Client: The target is a kinase from Pithoviruses: MEFRGINPSAVRQYLGSCLTERIKGRKTTGYLKCKLDHDLVLYQNEIKAYSKLADLDVCPKLLHHEVVFDCKVSYKLLGSTLEEDKGEFTLYAYYIEVERYGVDLVEKFGKASSFSVYCMNKDRPFNKQELALCFPYPQHIQTQIIDLVEKMYKAGVCHKDLHSGNVLIKDEVVKIIDFEFCEFDSI

The starting minibinder is: MTRIEKLLLRLFLIVSELKESGTSFESLSEVKRKRGMDAVEEIESDSDSAAQRNFAAATRYYFENN

In silico complex, binder last:
């Protein structure tokens, strides 16, 4: 697919509508995370994280994923005729289908975490007490979050965008989502 | 694609997504805000193009006021 446009917001809205129409006839049972991106790095990160965390009870089940189409987009910065101020890139349209799992902690409790754990990697050791203090929820919820983060760390998955909006709860049991910014142990 | 071109596209996608969803830049998570501001700062610092630096500055203004 190829599209040429000079209005970034209009191009994105049009391609987002095209993605929605293309997946409308698919029979899906899960939550759909639909994205447009200039590469597949975030897409591949999320799929890799679900693969590494499968069978650990950390996250909802990954049901399906697909790059639905791509589109070439031409651009030109206003007020310039320089070659470096115009170009062409590809937008990829994809979705990830994940098992529906309750609601996020902000919706459930009406308040958000005070801490983003986006720096949890090999250079920043996991700290259980710091994590617990940042999630202002009952102790049994905090304990579960700690256990899930520990499982991810041991599986070589650093989330990097952990906050209350990325922790789901169903029947008092929590799971983590949204792995697009993950870093992984090298192997 | 060049490094500066990738950063321009990142800003394009962030701004477009904020406008589509009707959300403010300040409502994004810390990592998402850092990805946006790092791109602005790197373009302002490293680009040889006045138009590219102006785009980054306009994007910073948008982030700060929306």
């Amino acid at each position: 697919m190829e599209f040429r446009g000079i209005n970034p917001s209009a191009v994105r809205q049009y391609l987002g509508s095209c993605l929605t129409e293309r997946i409308k006839g698919r029979k899906t049972t899960g939550y759909l995370k639909c994205k447009l991106d200039h590469d597949l790095v975030l897409y591949q990160n999320e799929i890799k994280a679900y693969s590494k965390l499968a069978d650990l009870d950390v996250c909802p089940k990954l049901l399906h994923h697909e790059v639905v189409f791509d589109c070439k987009v031409s651009y030109k910065l206003l007020g310039s005729t320089l070659e470096e101020d115009k170009g062409e890139f590809t937008l990829y349209a994809y979705y990830i289908e994940v098992e529906r799992y309750g609601v996020d902690l902000v919706e459930k409790f009406g308040k958000a975490s005070s801490f983003s754990v986006y720096c949890m990697n090999k250079d920043r050791p996991f700290n259980k007490q710091e994590l617990a203090l940042c999630f202002p929820y009952p102790q049994h919820i905090q304990t579960q979050i700690i256990d899930l983060v520990e499982k991810m760390y041991k599986a070589g998955v650093c989330h990097k965008d952990l906050h209350s909006g990325n922790v789901l709860i169903k029947d008092e049991v929590v799971k983590i989502i949204d792995f697009e910014f993950c870093e992984f142990d090298s192997i | 694609m060049t490094r500066i071109e990738k950063l321009l596209l990142r800003l394009f996608l962030i701004v477009s997504e904020l406008k589509e969803s009707g959300t403010s830049f300040e409502s994004l998570s810390e990592v998402k805000r850092k990805r946006g501001m790092d791109a602005v700062e790197e373009i302002e610092s490293d680009s040889d193009s006045a138009a590219q630096r102006n785009f980054a500055a306009a994007t910073r203004y948008y982030f700060e006021n929306n």

Consultant: All structures and binding outcomes here are computed predictions, not measurements.

Client: What's the verdict on the binder replacements A51→Y and Q52→H?

Consultant: Unfavourable, with far weaker predicted binding. Both original residues, in helix 3, rest against target L77. The mutant has no reliable pose, so its contacts cannot show which replacement is responsible.

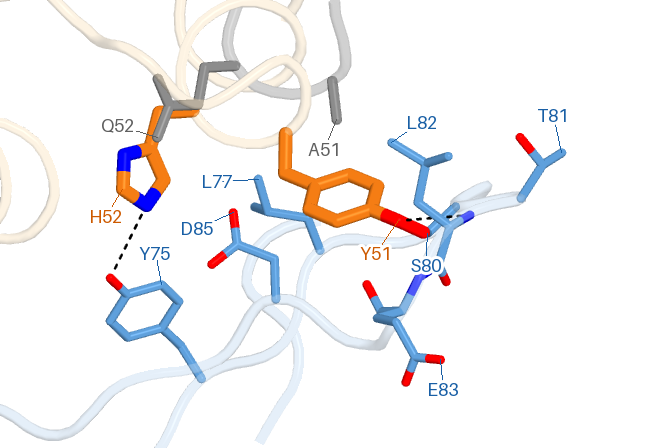
A51→Y and Q52→H near target L77 and D85, with old side chains gray, new ones orange and target residues blue. The close-ups each come from a single predicted structure, whose polar contacts are dashed; the text goes by what most predictions agree on, which may be fewer bonds.

Client: Is binding lower or higher after A51→F alone?

Consultant: Much lower, the prediction says, and the binder cannot be placed with confidence. Alanine's methyl group meets target L77, probably in a space too tight for a ring.

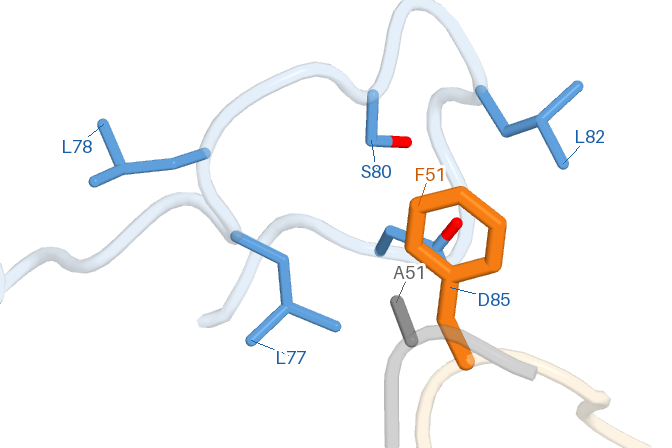
A51→F beside target L77, L78 and S80.

Client: What is the expected outcome of L13→Y with E30→D, relative to the working design?

Consultant: Likely much impaired. L13 in helix 1 touches target D37, H38 and L91, while E30 in helix 2 only grazes target S116. Without a dependable mutant pose, the cause stays open.

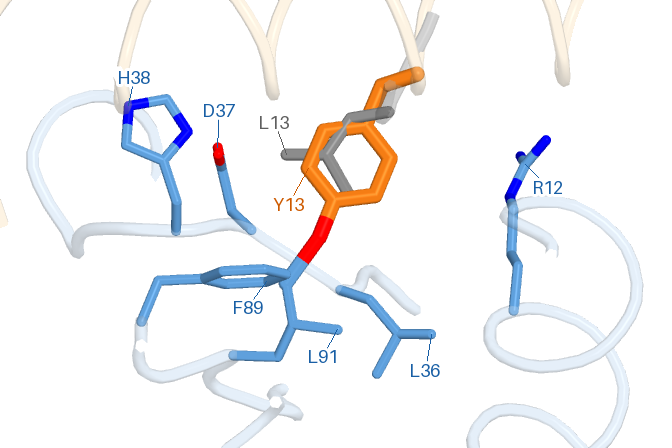
L13→Y among target D37, H38 and L91.

Client: Gain, loss or no change from Q52→H with F55→M?

Consultant: A predicted loss. In helix 3, M55 keeps phenylalanine's contact with target L77, but H52 leaves that leucine and just brushes target D85. Binder E17 also stops packing against target R12. Thinner cover over the leucine may be the cost.

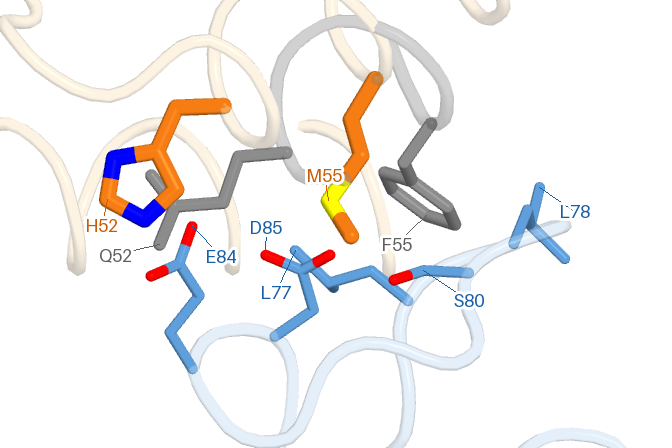
Q52→H and F55→M near target L77 and D85.

Client: Does E30→P improve the fit with the target?

Consultant: Yes, predicted binding improves greatly, and this becomes the working design. Where glutamate grazes target S116, proline lies against target F115. It may offer a better nonpolar surface and steady the start of helix 2. Binder L9 and F55 gain contacts with target Y75 and M1 respectively, and binder K32 forms a salt bridge to target D178. Binder L13 and E17 lose their packing against target L91 and R12.

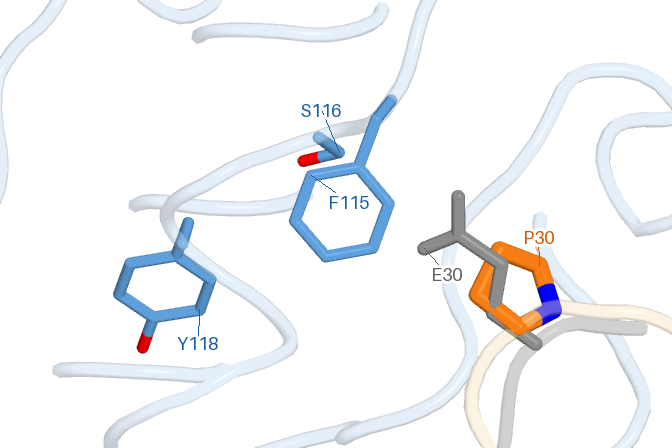
E30→P beside target F115, S116 and Y118.

Client: What's the verdict on M1→F with A51→V?

Consultant: Unfavourable: modelled binding is far weaker, with no trustworthy pose. The binder's M1, in a loop, only skims target H38 and F89. Branched valine may crowd target L77 where alanine fits, though the two effects aren't separated.

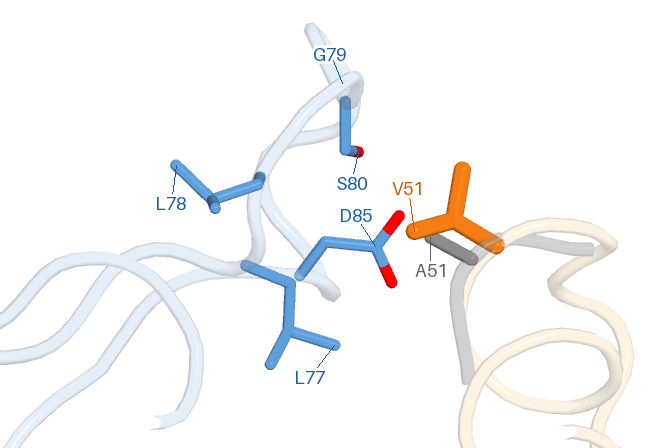
A51→V near target L77, G79 and S80.

Client: Is binding lower or higher after K34→R with A51→G?

Consultant: Predicted to be far lower. Position 34 in helix 2 has no lasting target contact either way. G51 hardly reaches target L77 and D85, and contacts with target H38, Y75 and D178 are lost elsewhere, though one with L91 returns. Glycine removes the packing methyl and may loosen helix 3, making it the likelier cause.

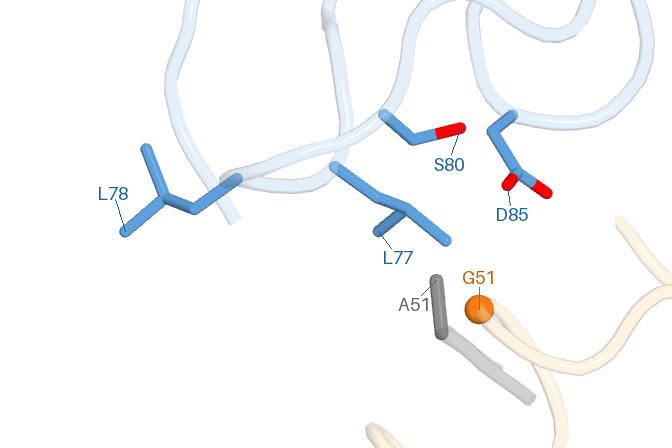
A51→G beside target L77 and D85.

Client: What should I expect from K32→N?

Consultant: Binding is likely to be much impaired. In helix 2, asparagine still touches target F181 but loses lysine's salt bridge to target D178, and binder F55 comes away from target L77. Lysine's length, its charge or both may matter.

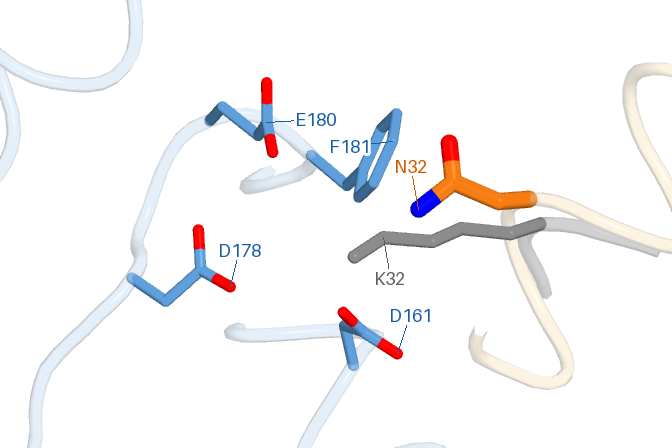
K32→N near target D178 and F181.

Client: Gain, loss or no change from L13→F with K34→L?

Consultant: Essentially no predicted change, so the working design stays. F13 keeps target D37 and H38 and adds F89 and L91, while position 34 remains uninvolved. Binder K6 loses target H38 and binder K32 loses its salt bridge, perhaps offsetting the ring's broader packing.

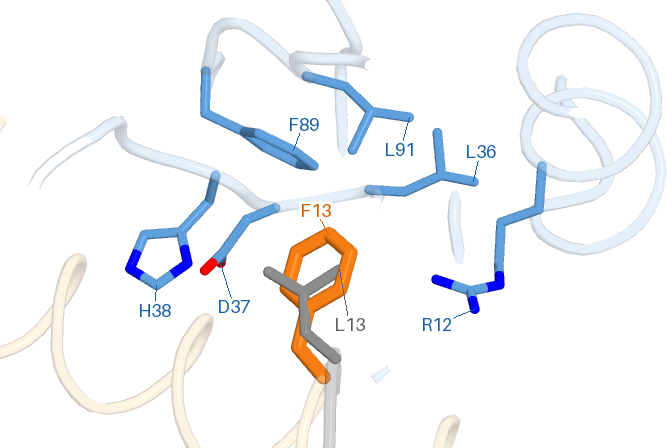
L13→F among target D37, H38, F89 and L91.

Client: Do E17→K and V31→A improve complementarity?

Consultant: No, computed binding worsens sharply, and the pose is uncertain. In the working design, E17 in helix 1 pairs with target K35, and V31 in helix 2 sits against target D161 and F181. Reversing the charge or shrinking the nonpolar side chain could each hurt.

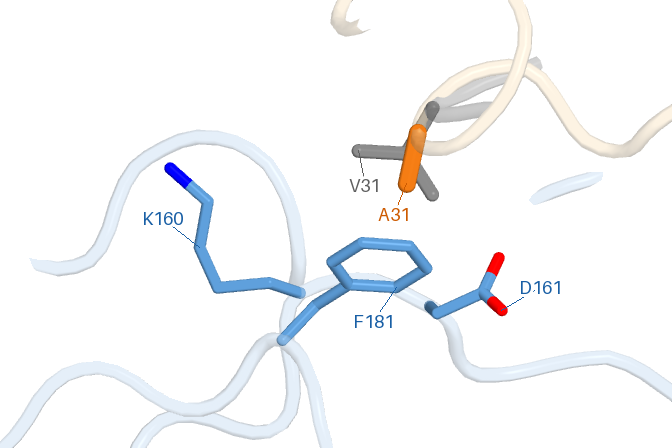
V31→A near target K160, D161 and F181.

Client: What's the verdict on E17→D with D48→P?

Consultant: Favourable: predicted binding improves, and both join the working design. The shorter acid switches its salt bridge from target K35 to R12. Loop residue 48 gives up a faint contact with target E84, and binder K32 loses its bridge to target D178, so that bridge seems dispensable. The new pairing or a stiffer loop could explain the gain.

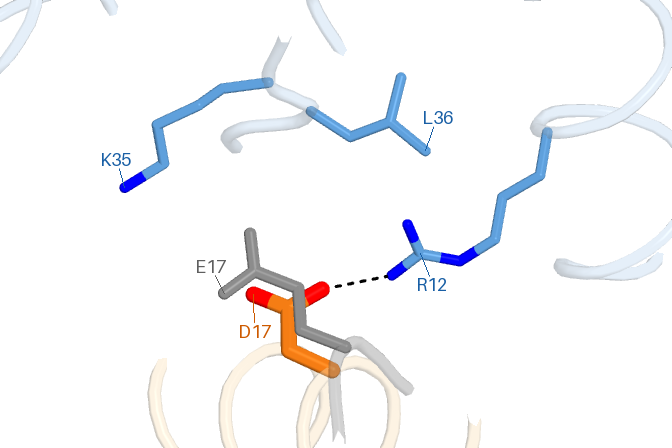
E17→D with target R12, K35 and L36.

Client: Is binding lower or higher after F12→K with D17→S?

Consultant: Far lower in the prediction, with no settled pose. F12 in helix 1 nestles against target M1, F3 and P8, a nonpolar patch that probably suits lysine poorly. Serine also lacks the charge that pairs D17 with target R12.

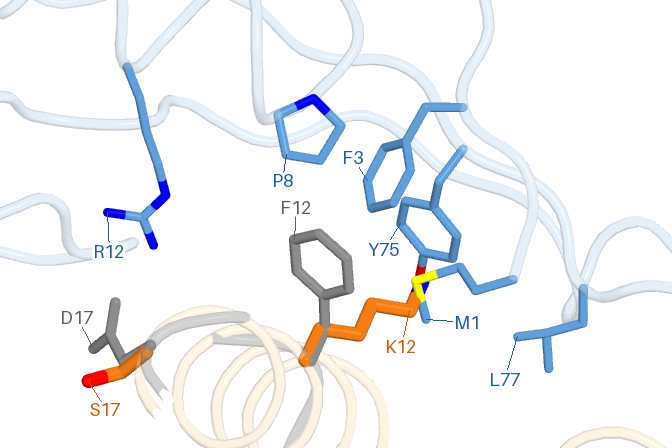
F12→K and D17→S, laid onto the earlier design's pose, near target F3, P8 and R12.

Client: How are E5→L and F12→M expected to compare with the working design?

Consultant: Likely impaired. In helix 1, L5 trades a hydrogen bond to target Y75 for packing. M12 keeps target P8 and reaches F89, but leaves target M1 and F3. Binder L9 and F55 also lose target Y75 and L77 respectively. Either the missing hydrogen bond or the missing ring could matter.

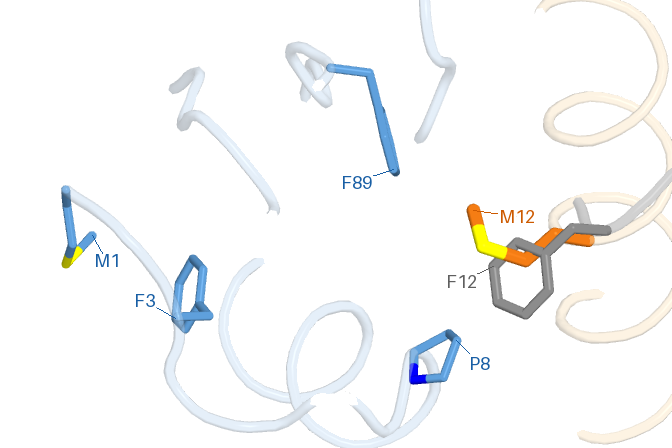
F12→M among target M1, F3, P8 and F89.

Client: Gain, loss or no change from D17→A?

Consultant: A large predicted loss. Alanine cannot form the salt bridge and scarcely reaches target R12. Binder S16 loses its hydrogen bond to that arginine, and binder L9 and F12 lose target Y75 and M1, suggesting that the acid helps anchor helix 1.

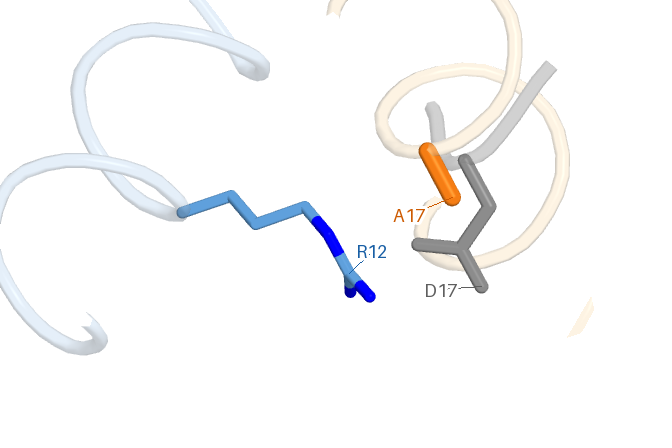
D17→A beside target R12.

Client: Does M1→H improve the fit?

Consultant: No, predicted binding is about unchanged, and methionine stays. Histidine gives up the contact with target F89, while binder E5 gains packing against target Y75. This terminal contact appears to contribute little.

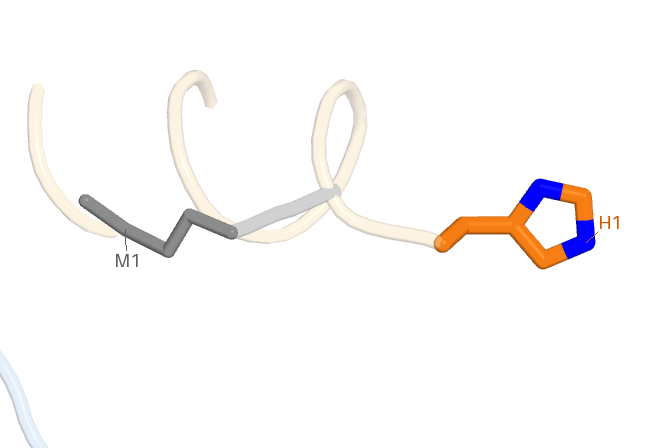
M1→H, with the old binder laid onto the new pose and no target residue near enough to draw.

Client: What's the verdict on K32→M with A51→E?

Consultant: Unfavourable, with much weaker expected binding and no credible pose. Binder K32 and A51 lie against target F181 and L77 respectively. A larger, charged residue plausibly fits poorly beside that leucine, but losing lysine may contribute too.

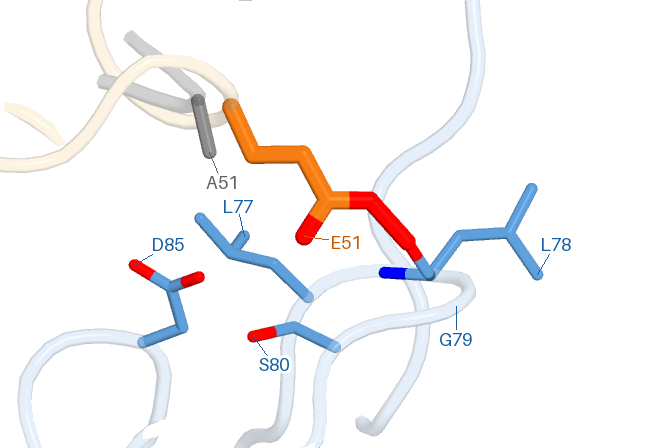
A51→E near target L77, S80 and D85.

Client: Is binding lower or higher after L8→I?

Consultant: Much lower, as modelled. L8 in helix 1 only brushes target M1 and L77, and isoleucine makes no lasting contact. Binder L9, S16 and F55 lose their contacts with target Y75, R12 and L77 respectively. Leucine's own contacts hardly explain so large a drop; branching nearer the backbone may disturb how the helices sit.

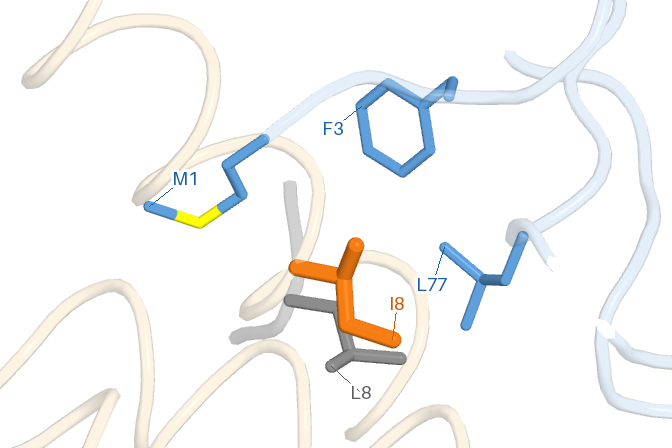
L8→I near target M1, F3 and L77.

Client: What is the expected outcome of D17→Q?

Consultant: Likely much impaired. Glutamine is polar but neutral, and the salt bridge to target R12 fades to a glancing contact. As with alanine, the missing charge is the probable cause.

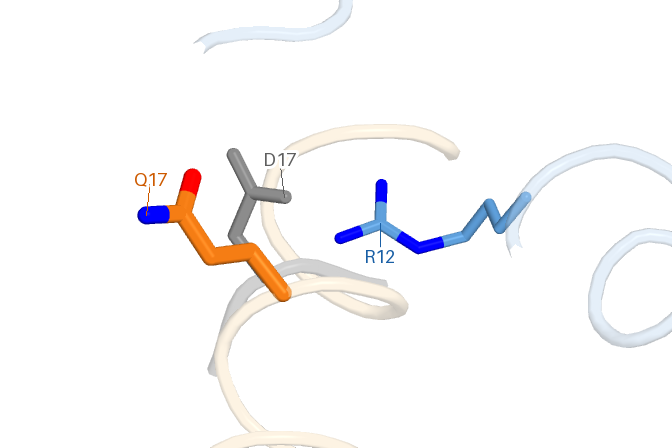
D17→Q beside target R12.

Client: Which design comes out best overall?

Consultant: The one carrying E30→P, E17→D and D48→P, predicted to bind far better than the start, with a confidently modelled interface: MTRIEKLLLRLFLIVSDLKESGTSFESLSPVKRKRGMDAVEEIESDSPSAAQRNFAAATRYYFENN

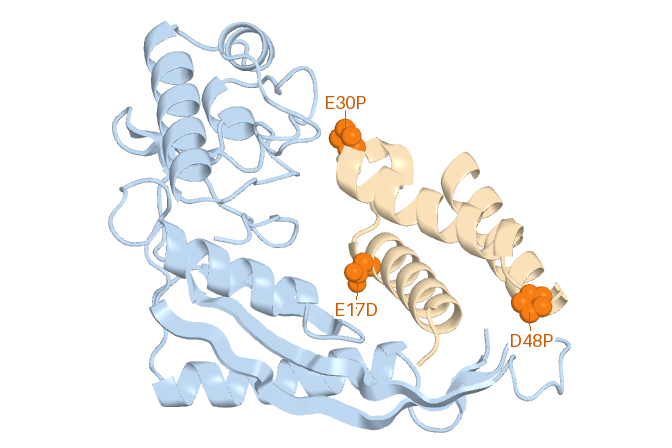
The final complex, with the target pale blue, the binder pale orange and side chains that differ from the start as orange spheres.

Client: What does this target want from a binder?

Consultant: On helix 1, the predictions favour aspartate at 17, facing target R12 alongside binder S16 and E20. They also favour nonpolar packing: binder F12 against target M1, F3 and P8, and binder L9 and L13 around target H38, with binder E5 hydrogen-bonding to target Y75.

On helix 2, they favour proline at 30, near target F115 and S116, with binder V31 and K32 against target F181. On helix 3, binder A51, Q52 and F55 gather around target L77. Alanine seems the best size at 51, since every mutant with something larger or smaller there fares far worse, though only phenylalanine is tried alone.

Binder position 1 looks tolerant, and proline at 48 is supported only together with D17. The predictions argue against neutral or positive residues at 17, bulk at 51, asparagine at 32 and isoleucine at 8, even though that last position hardly meets the target.